Design review of a nanobody against a putative pre-16S rRNA nuclease

The starting design was a 113-residue nanobody modelled against a putative pre-16S rRNA nuclease from Eubacteriales, possibly a single domain of that protein. All structures and binding outcomes here were computed, not measured.

Target sequence: MERILALDVGDKTVGLAISDELQIIVTTLNTIFRTSKLEDRDKLKEIIDQYGVKTLVVGLPKNMDGSLGPQAKKVKKYMDFMRKNIENIEIVYVDERLTTVSATRVLIDTNVRRENRKKYVDSIAANYILRTYLDMQRGKNGE

Starting nanobody: EVQLVESGGGVVQPGGSLRLSCVASRITLKDDTTAWYRQTPGNQRDWLATIDIFGDSDYADSVKGRFTVSRDNAKNTVYLQMNSLRPEDTALYYCRDRMYGYWGQGTLVTVSS

Backbone model:
């Protein structure tokens, strides 16, 4: 099976997590600190090419009523650029409400040093996004 | 349980057109990414087209300009309009939802004179 890359797109950072080839294990990758869309694209393309990724799973922040707010539109615009400028990828959006809350607790529980917490927070969110997506695939049960 | 059901396949002459339908139950396609694939005997399933939750679509080079994917949210249905059909388009056609990973059972398209 191909590896899947998950993205948590924020205003200043892109959190990253990647699956293994069996899509069982999820590994957090170093956060991209956004500079420009083209430089960000180059960093993403390196990861995509290195691991043979064809699917990007992207967290989508929806309002509590399920509607798409300003942040969701920003994420879409950023990913539209990536889709147009990285070949042979498919983007799947995942509702972030399904992945919430646990990311903060994981940071506290993992005892991440205070000064380094920002480096990993968004990548931990990406980890939960990817875990949620993979659980949905298997959570369709024993079919 | 979740089901995806394709229909609209059949026999058509080269140059003809068909419209395939993918009707979903127990999942909402407007909140999902849906893709179309096709398979010939002895080969892997080939990706053809995708429509995302924003209604934006993308296509494989082999079908771009001939095939159009669309969605009717009221009917919970995704369509594949296939124009200018060629014998090489003969295959079993599948839809797939990307959020949960369910496949339909497929609908056969045969393009022959």
């Amino acid at each position: 099976m191909e590896r899947i890359l998950a993205l948590d797109v924020g205003d200043k950072t892109v959190g990253l997590a990647i699956s293994d080839e069996l899509q069982i294990i999820v590994t957090t990758l170093n956060t991209i600190f956004r500079t420009s869309k083209l430089e960000d694209r180059d960093k993403l393309k390196e990861i995509i090419d290195q691991y043979g990724v064809k699917t990007l799973v992207v967290g989508l922040p929806k309002n509590m009523d399920g509607s798409l707010g300003p942040q969701a539109k920003k994420v879409k615009k950023y990913m539209d650029f990536m889709r147009k400028n990285i070949e042979n990828i498919e983007i799947v959006y995942v509702d972030e409400r399904l992945t919430t809350v646990s990311a903060t607790r994981v940071l506290i529980d993992t005892n991440v040093r205070r000064e380094n917490r920002k480096k990993y927070v968004d990548s931990i969110a990406a980890n939960y996004i990817l875990r949620t997506y993979l659980d949905m695939q298997r959570g369709k049960n024993g079919e | 349980e979740v089901q995806l059901v394709e229909s609209g396949g059949g026999v058509v002459q080269p140059g003809g057109s068909l419209r395939l339908s993918c009707v979903a139950s127990r999942i909402t396609l407007k909140d999902d990414t849906t893709a179309w694939y096709r398979q010939t005997p002895g080969n892997q399933r080939d990706w053809l087209a995708t429509i995302d939750i924003f209604g934006d679509s993308d296509y494989a080079d082999s079908v771009k300009g001939r095939f159009t994917v669309s969605r009717d949210n009221a009917k919970n249905t995704v369509y594949l309009q296939m124009n200018s059909l060629r014998p090489e388009d003969t295959a079993l056609y599948y839809c797939r939802d990307r959020m949960y990973g369910y496949w339909g059972q497929g609908t056969l398209v045969t393009v022959s004179s």

Numbering runs sequentially along each chain rather than by an antibody scheme. The nanobody sat on a patch of strands and flanking helices, using CDR2 and CDR3. In CDR2, T50 hydrogen-bonded to target E90, and F54 nestled among target L60, L68, K76 and Y93. Binder D56 formed a salt bridge with target K76 but lay near the like charge of target D80.

In CDR3, R98 paired with target E90, rested on V92, hydrogen-bonded to T55 and made backbone hydrogen bonds to Y133 and Q137. Binder M99 covered target V94 and M136 and made a backbone hydrogen bond to Q137, while binder Y100 also leaned on target M136. Each candidate changed the current lead, initially this design.

Candidate 1. With F54->D in place, predicted binding fell sharply, and no reliable binding arrangement emerged. The CDR2 ring had lain against target L60, L68, Y93 and K76. A short, charged aspartate probably could not cover this largely nonpolar surface, even with a lysine nearby.

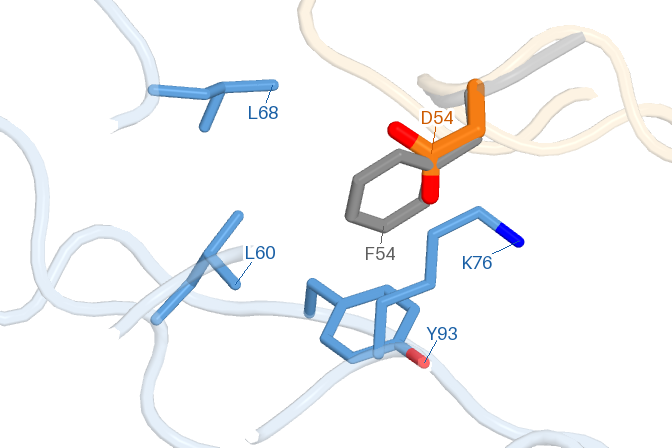
F54->D overlaid on the earlier pose, with the old side chain gray, the new one orange, and target L60, L68, K76 and Y93 blue. Dashes in these pictures mark polar contacts in a single prediction; only those that persist from model to model count as bonds in the text.

Candidate 2. When it came to T33->S, S57->T and D58->Y, predicted binding got better, and this became the current lead. In CDR2, Y58 lay against target R83 and hydrogen-bonded to it, where aspartate had only grazed it. Binder S33 in CDR1 and T57 in CDR2 made no consistent target contact, replacing residues that made little. No single change could be credited.

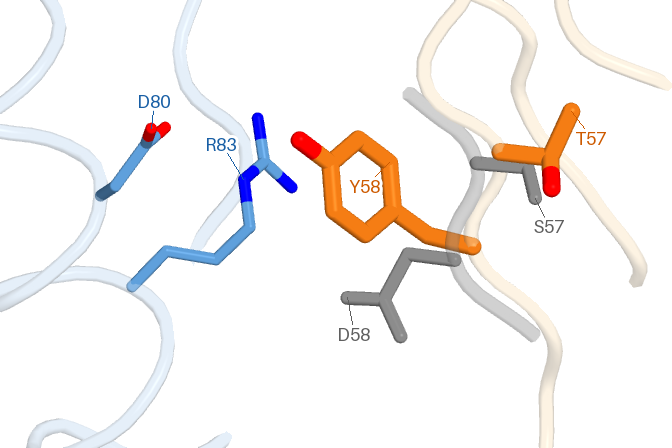
D58->Y and S57->T beside target D80 and R83.

Candidate 3. The expected effect of Y58->D on affinity was beneficial, so it became the current lead, retaining S33 and T57. The nanobody shifted, and the restored aspartate formed a salt bridge with target R83, contacted E90 and hydrogen-bonded to the I91 backbone. Binder D52 also gained a salt bridge to target R83 and contact with Y93, while binder T50 settled against target E90. Acidic partners seemed to suit this arginine, and the tyrosine had proved dispensable.

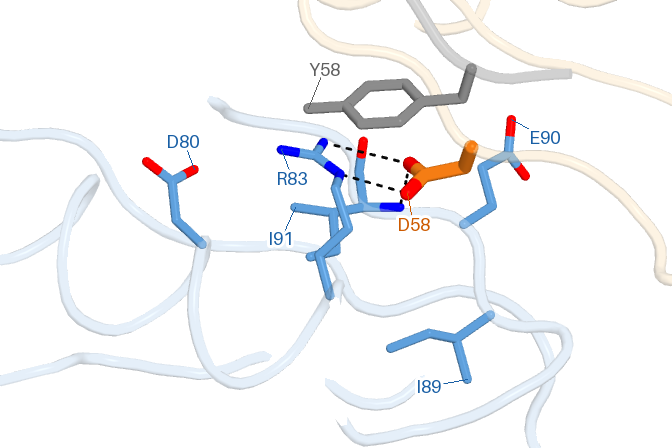
Y58->D with target D80, R83, I89, E90 and I91.

Candidate 4. Binding was evaluated for S33->T, which hurt it badly in the prediction. Both CDR1 side chains only skimmed target I91, V92 and Y93. Elsewhere, despite some new contacts, binder D52 and D58 lost their salt bridges to target R83, and D52 left target Y93. The extra methyl group may have disturbed how the neighbouring CDR2 sat.

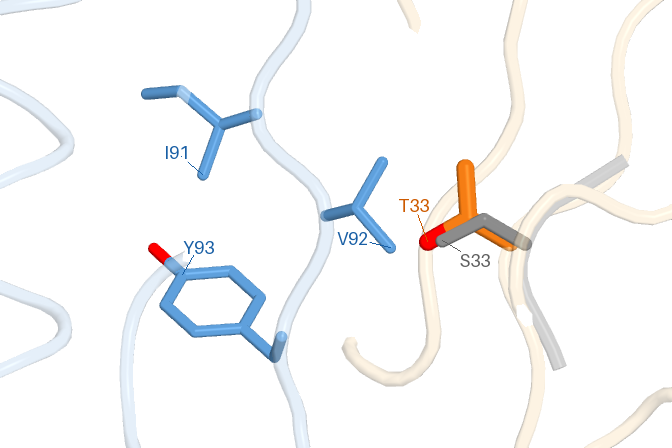
S33->T beside target I91, V92 and Y93.

Candidate 5. In silico, the affinity of the S33->D, F54->R and M99->Y variant declined steeply relative to the current lead, with no dependable docking position. Charges replaced the small serine and the nonpolar ring, while a bulkier tyrosine replaced the flexible methionine over target V94 and M136. Any of these could have been responsible.

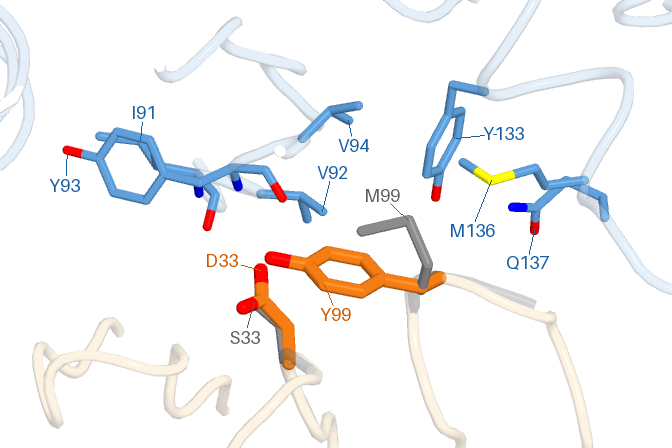
M99->Y and S33->D overlaid on the earlier pose, near target I91 to V94, Y133, M136 and Q137.

Candidate 6. G101->Q amounted to a predicted setback. The CDR3 glycine had hardly met the target, whereas glutamine lay against target Y133 and Q137 and hydrogen-bonded to the Y133 backbone. However, binder R98 and M99 both lost their backbone hydrogen bonds to target Q137. Glycine may have allowed the loop shape those bonds needed.

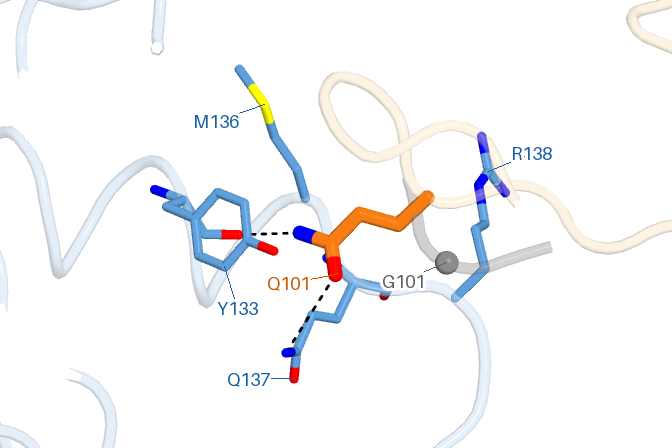
G101->Q with target Y133, M136, Q137 and R138.

Candidate 7. With S33->R, F54->M and Y100->F in place, modelled binding dropped heavily, and the nanobody could not be placed with confidence. Binder Y100 had touched target M136 and shared a main-chain hydrogen bond with R138, both possible for phenylalanine in principle. The large arginine or the loss of the ring at position 54 seemed likelier causes, though neither was isolated.

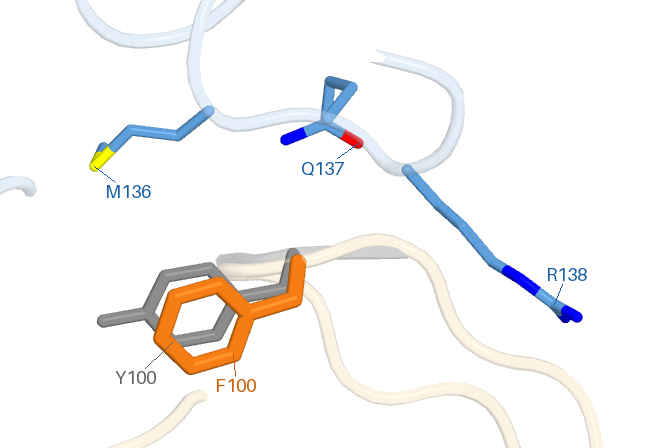
Y100->F overlaid on the earlier pose, beside target M136, Q137 and R138.

Candidate 8. As for D58->Y, R98->D and G101->F, predicted binding got much worse, leaving no trustworthy complex. The changes removed the partners in two salt bridges, to target R83 and E90, and added bulk at the CDR3 glycine. An aspartate facing target E90 would be expected to repel it, but the individual effects could not be separated.

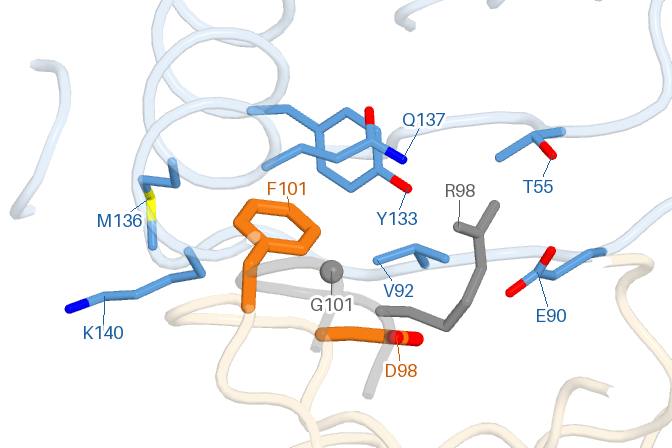
R98->D and G101->F with target T55, E90, V92, Y133, M136, Q137 and K140.

Candidate 9. The computed effect of D52->E, D56->G and Y102->F on affinity was strongly detrimental, and the binding position became uncertain. In the current lead, binder D52 paired with target R83, binder D56 with both K76 and R83, and binder Y102 lay on target R138. Lengthening one acid and removing another may have disrupted the charge network, though the lost tyrosine hydroxyl could also have mattered.

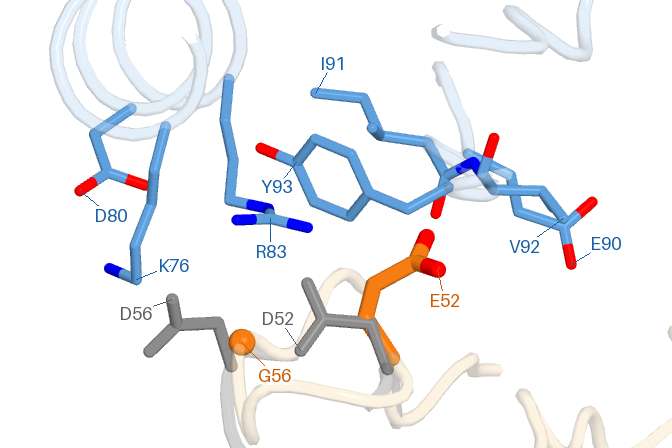
D52->E and D56->G overlaid on the earlier pose, near target K76, D80, R83 and E90 to Y93.

Candidate 10. Testing R98->K showed that it greatly hurt predicted binding. Lysine kept the salt bridge to target E90 and the backbone hydrogen bond to Q137, but lost T55, V92 and Y133. The nanobody shifted, gaining some contacts while binder W47 and T50 came away from target E90. Positive charge alone appeared insufficient without arginine's reach and broad hydrogen-bonding head.

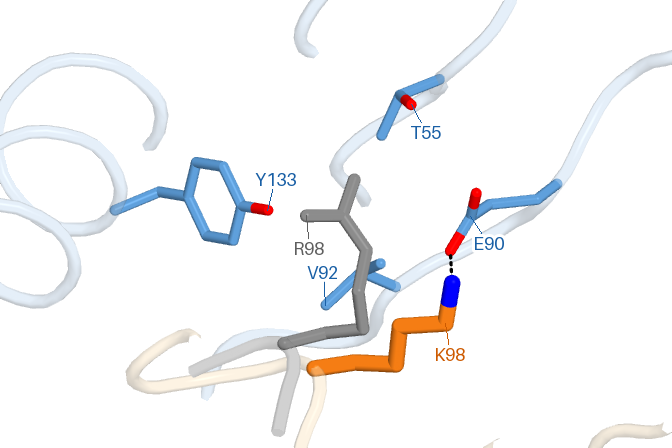
R98->K with target T55, E90, V92 and Y133.

Candidate 11. The modelled affinity of the S33->K, F54->L and Y100->D variant fell far below that of the current lead, and no credible arrangement was found. The changes put a long charged chain near target I91 to Y93, shrank the nonpolar group at L60 and L68, and brought an acid toward M136. Each was a plausible mismatch.

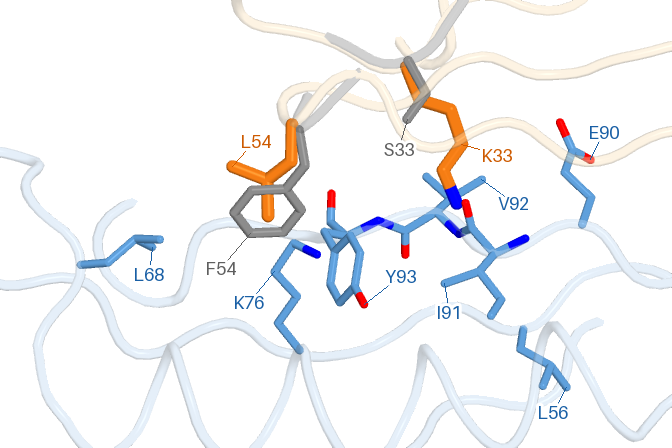
F54->L and S33->K overlaid on the earlier pose, near target L56, L68, K76 and E90 to Y93.

Candidate 12. The verdict on F54->G was a large predicted setback, again without a well-defined complex. Glycine left nothing to fill the space among target L60, L68, K76 and Y93. Since it added no charge, this suggested that losing the ring was damaging in itself.

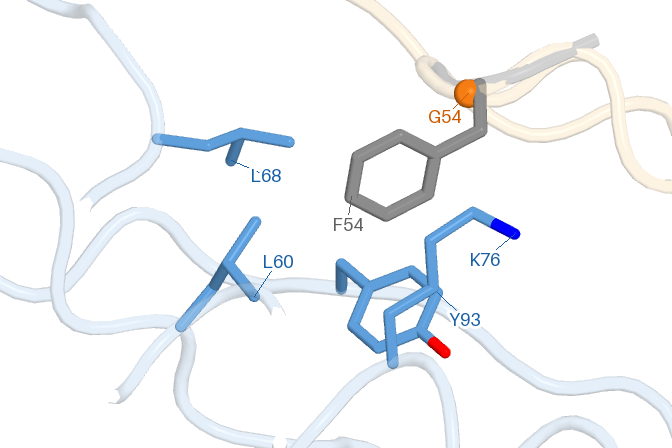
F54->G overlaid on the earlier pose, with target L60, L68, K76 and Y93.

Candidate 13. With D52->N, I53->A and R98->I in place, expected binding fell steeply, and the nanobody found no convincing position. The changes neutralized a partner of target R83, trimmed a CDR2 side chain resting on target Y93, and removed the charge paired with target E90. Candidate 10 made the arginine a suspect, but the others may have contributed.

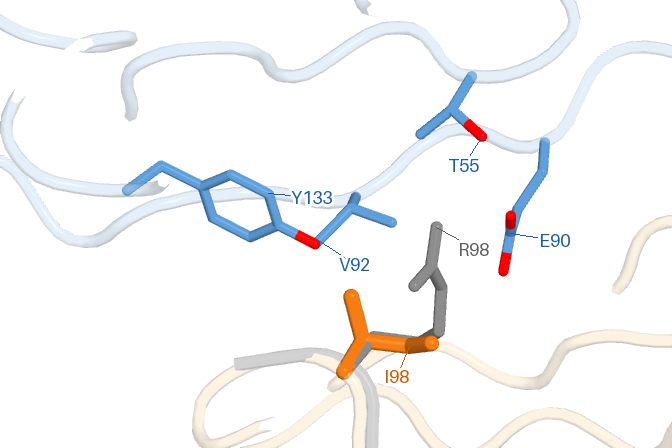
R98->I overlaid on the earlier pose, with target T55, E90, V92 and Y133.

Candidate 14. Turning to Y59->F, predicted binding stayed about where it was, and the change was not kept. Both rings only brushed target N88, so this CDR2 hydroxyl seemed to matter little. A new hydrogen bond from binder Y102 to target R138 brought no evident benefit.

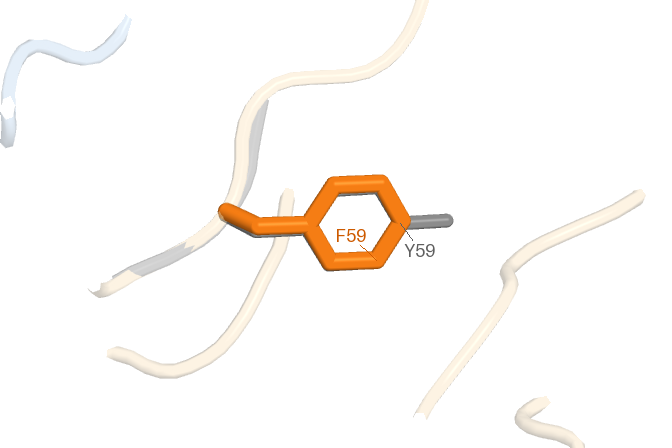
Y59->F, with no target residue close enough to be drawn.

Candidate 15. The expected effect of Y102->L on affinity was severely detrimental, with no reliable placement on the target. The tyrosine at the end of CDR3 had lain against target R138. That contact alone hardly explained so large a loss, and the ring may also have supported the loop.

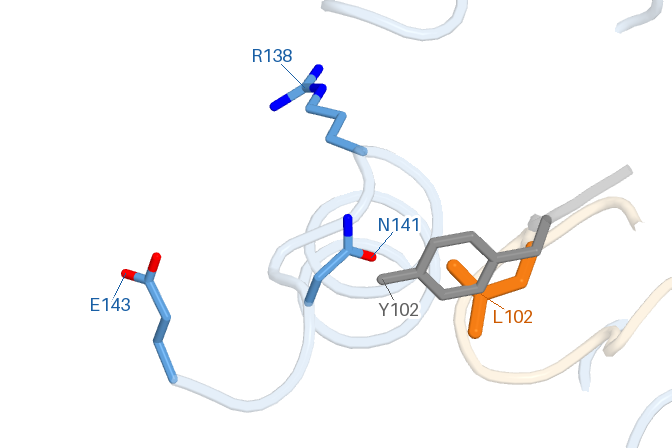
Y102->L with target R138, N141 and E143.

Candidate 16. When evaluated, D58->P hurt predicted binding. Proline still touched target R83 but lost the salt bridge, the E90 contact and the hydrogen bond to the I91 backbone. Binder D52 also lost its salt bridge, and binder T50 left target E90, which gained a hydrogen bond from framework Y37. As with tyrosine, contact with the arginine seemed a weaker substitute for charge pairing.

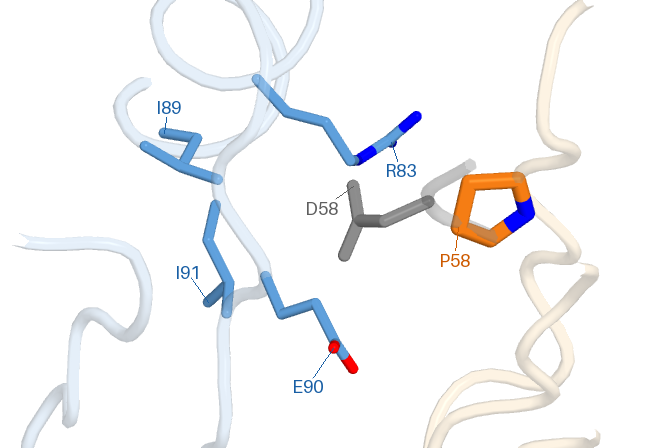
D58->P with target R83, I89, E90 and I91.

Candidate 17. In silico, the T57->V variant's affinity improved over the current lead, which it replaced. Both side chains only grazed target R83, and binder Y102 lost its contact with target R138, so the contacts did not explain the gain. Swapping a hydroxyl for a methyl may have steadied the local CDR2 structure.

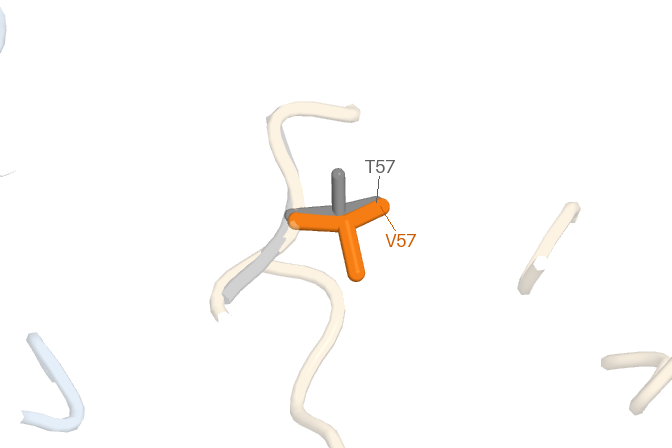
T57->V, with no target residue close enough to be drawn.

Candidate 17 was the best design overall, with a confidently modelled interface and far better predicted binding than the start. It carried only two net changes, T33->S and S57->V, both at positions with little direct target contact.

Final nanobody: EVQLVESGGGVVQPGGSLRLSCVASRITLKDDSTAWYRQTPGNQRDWLATIDIFGDVDYADSVKGRFTVSRDNAKNTVYLQMNSLRPEDTALYYCRDRMYGYWGQGTLVTVSS

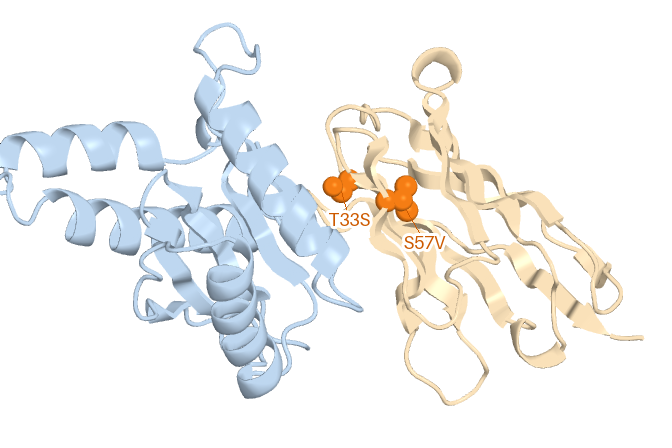
The final complex, with the target pale blue, the nanobody pale orange and the side chains that differ from the start as orange spheres.

For this target, the predictions favored a binder with two anchors. One was phenylalanine at position 54, filling the site formed by target L60, L68, K76 and Y93. The other was arginine at 98, pairing with target E90 while reaching T55, V92, Y133 and Q137. The binder's aspartates at 52, 56 and 58 complemented target R83 and K76, though only position 58 was tested alone. Binder W47 and T50 at target E90, I53 at Y93, and M99 and Y100 at M136 supplied supporting contacts.

Around this core, the predictions favored a small serine at binder position 33, valine at 57, glycine at 101 and tyrosine at 102, while position 59 accepted either tyrosine or phenylalanine. They argued against removing the ring at 54, substituting even lysine at 98, giving up the acid at 58, or adding bulk at 33 and 101, where a larger side chain cost established contacts elsewhere.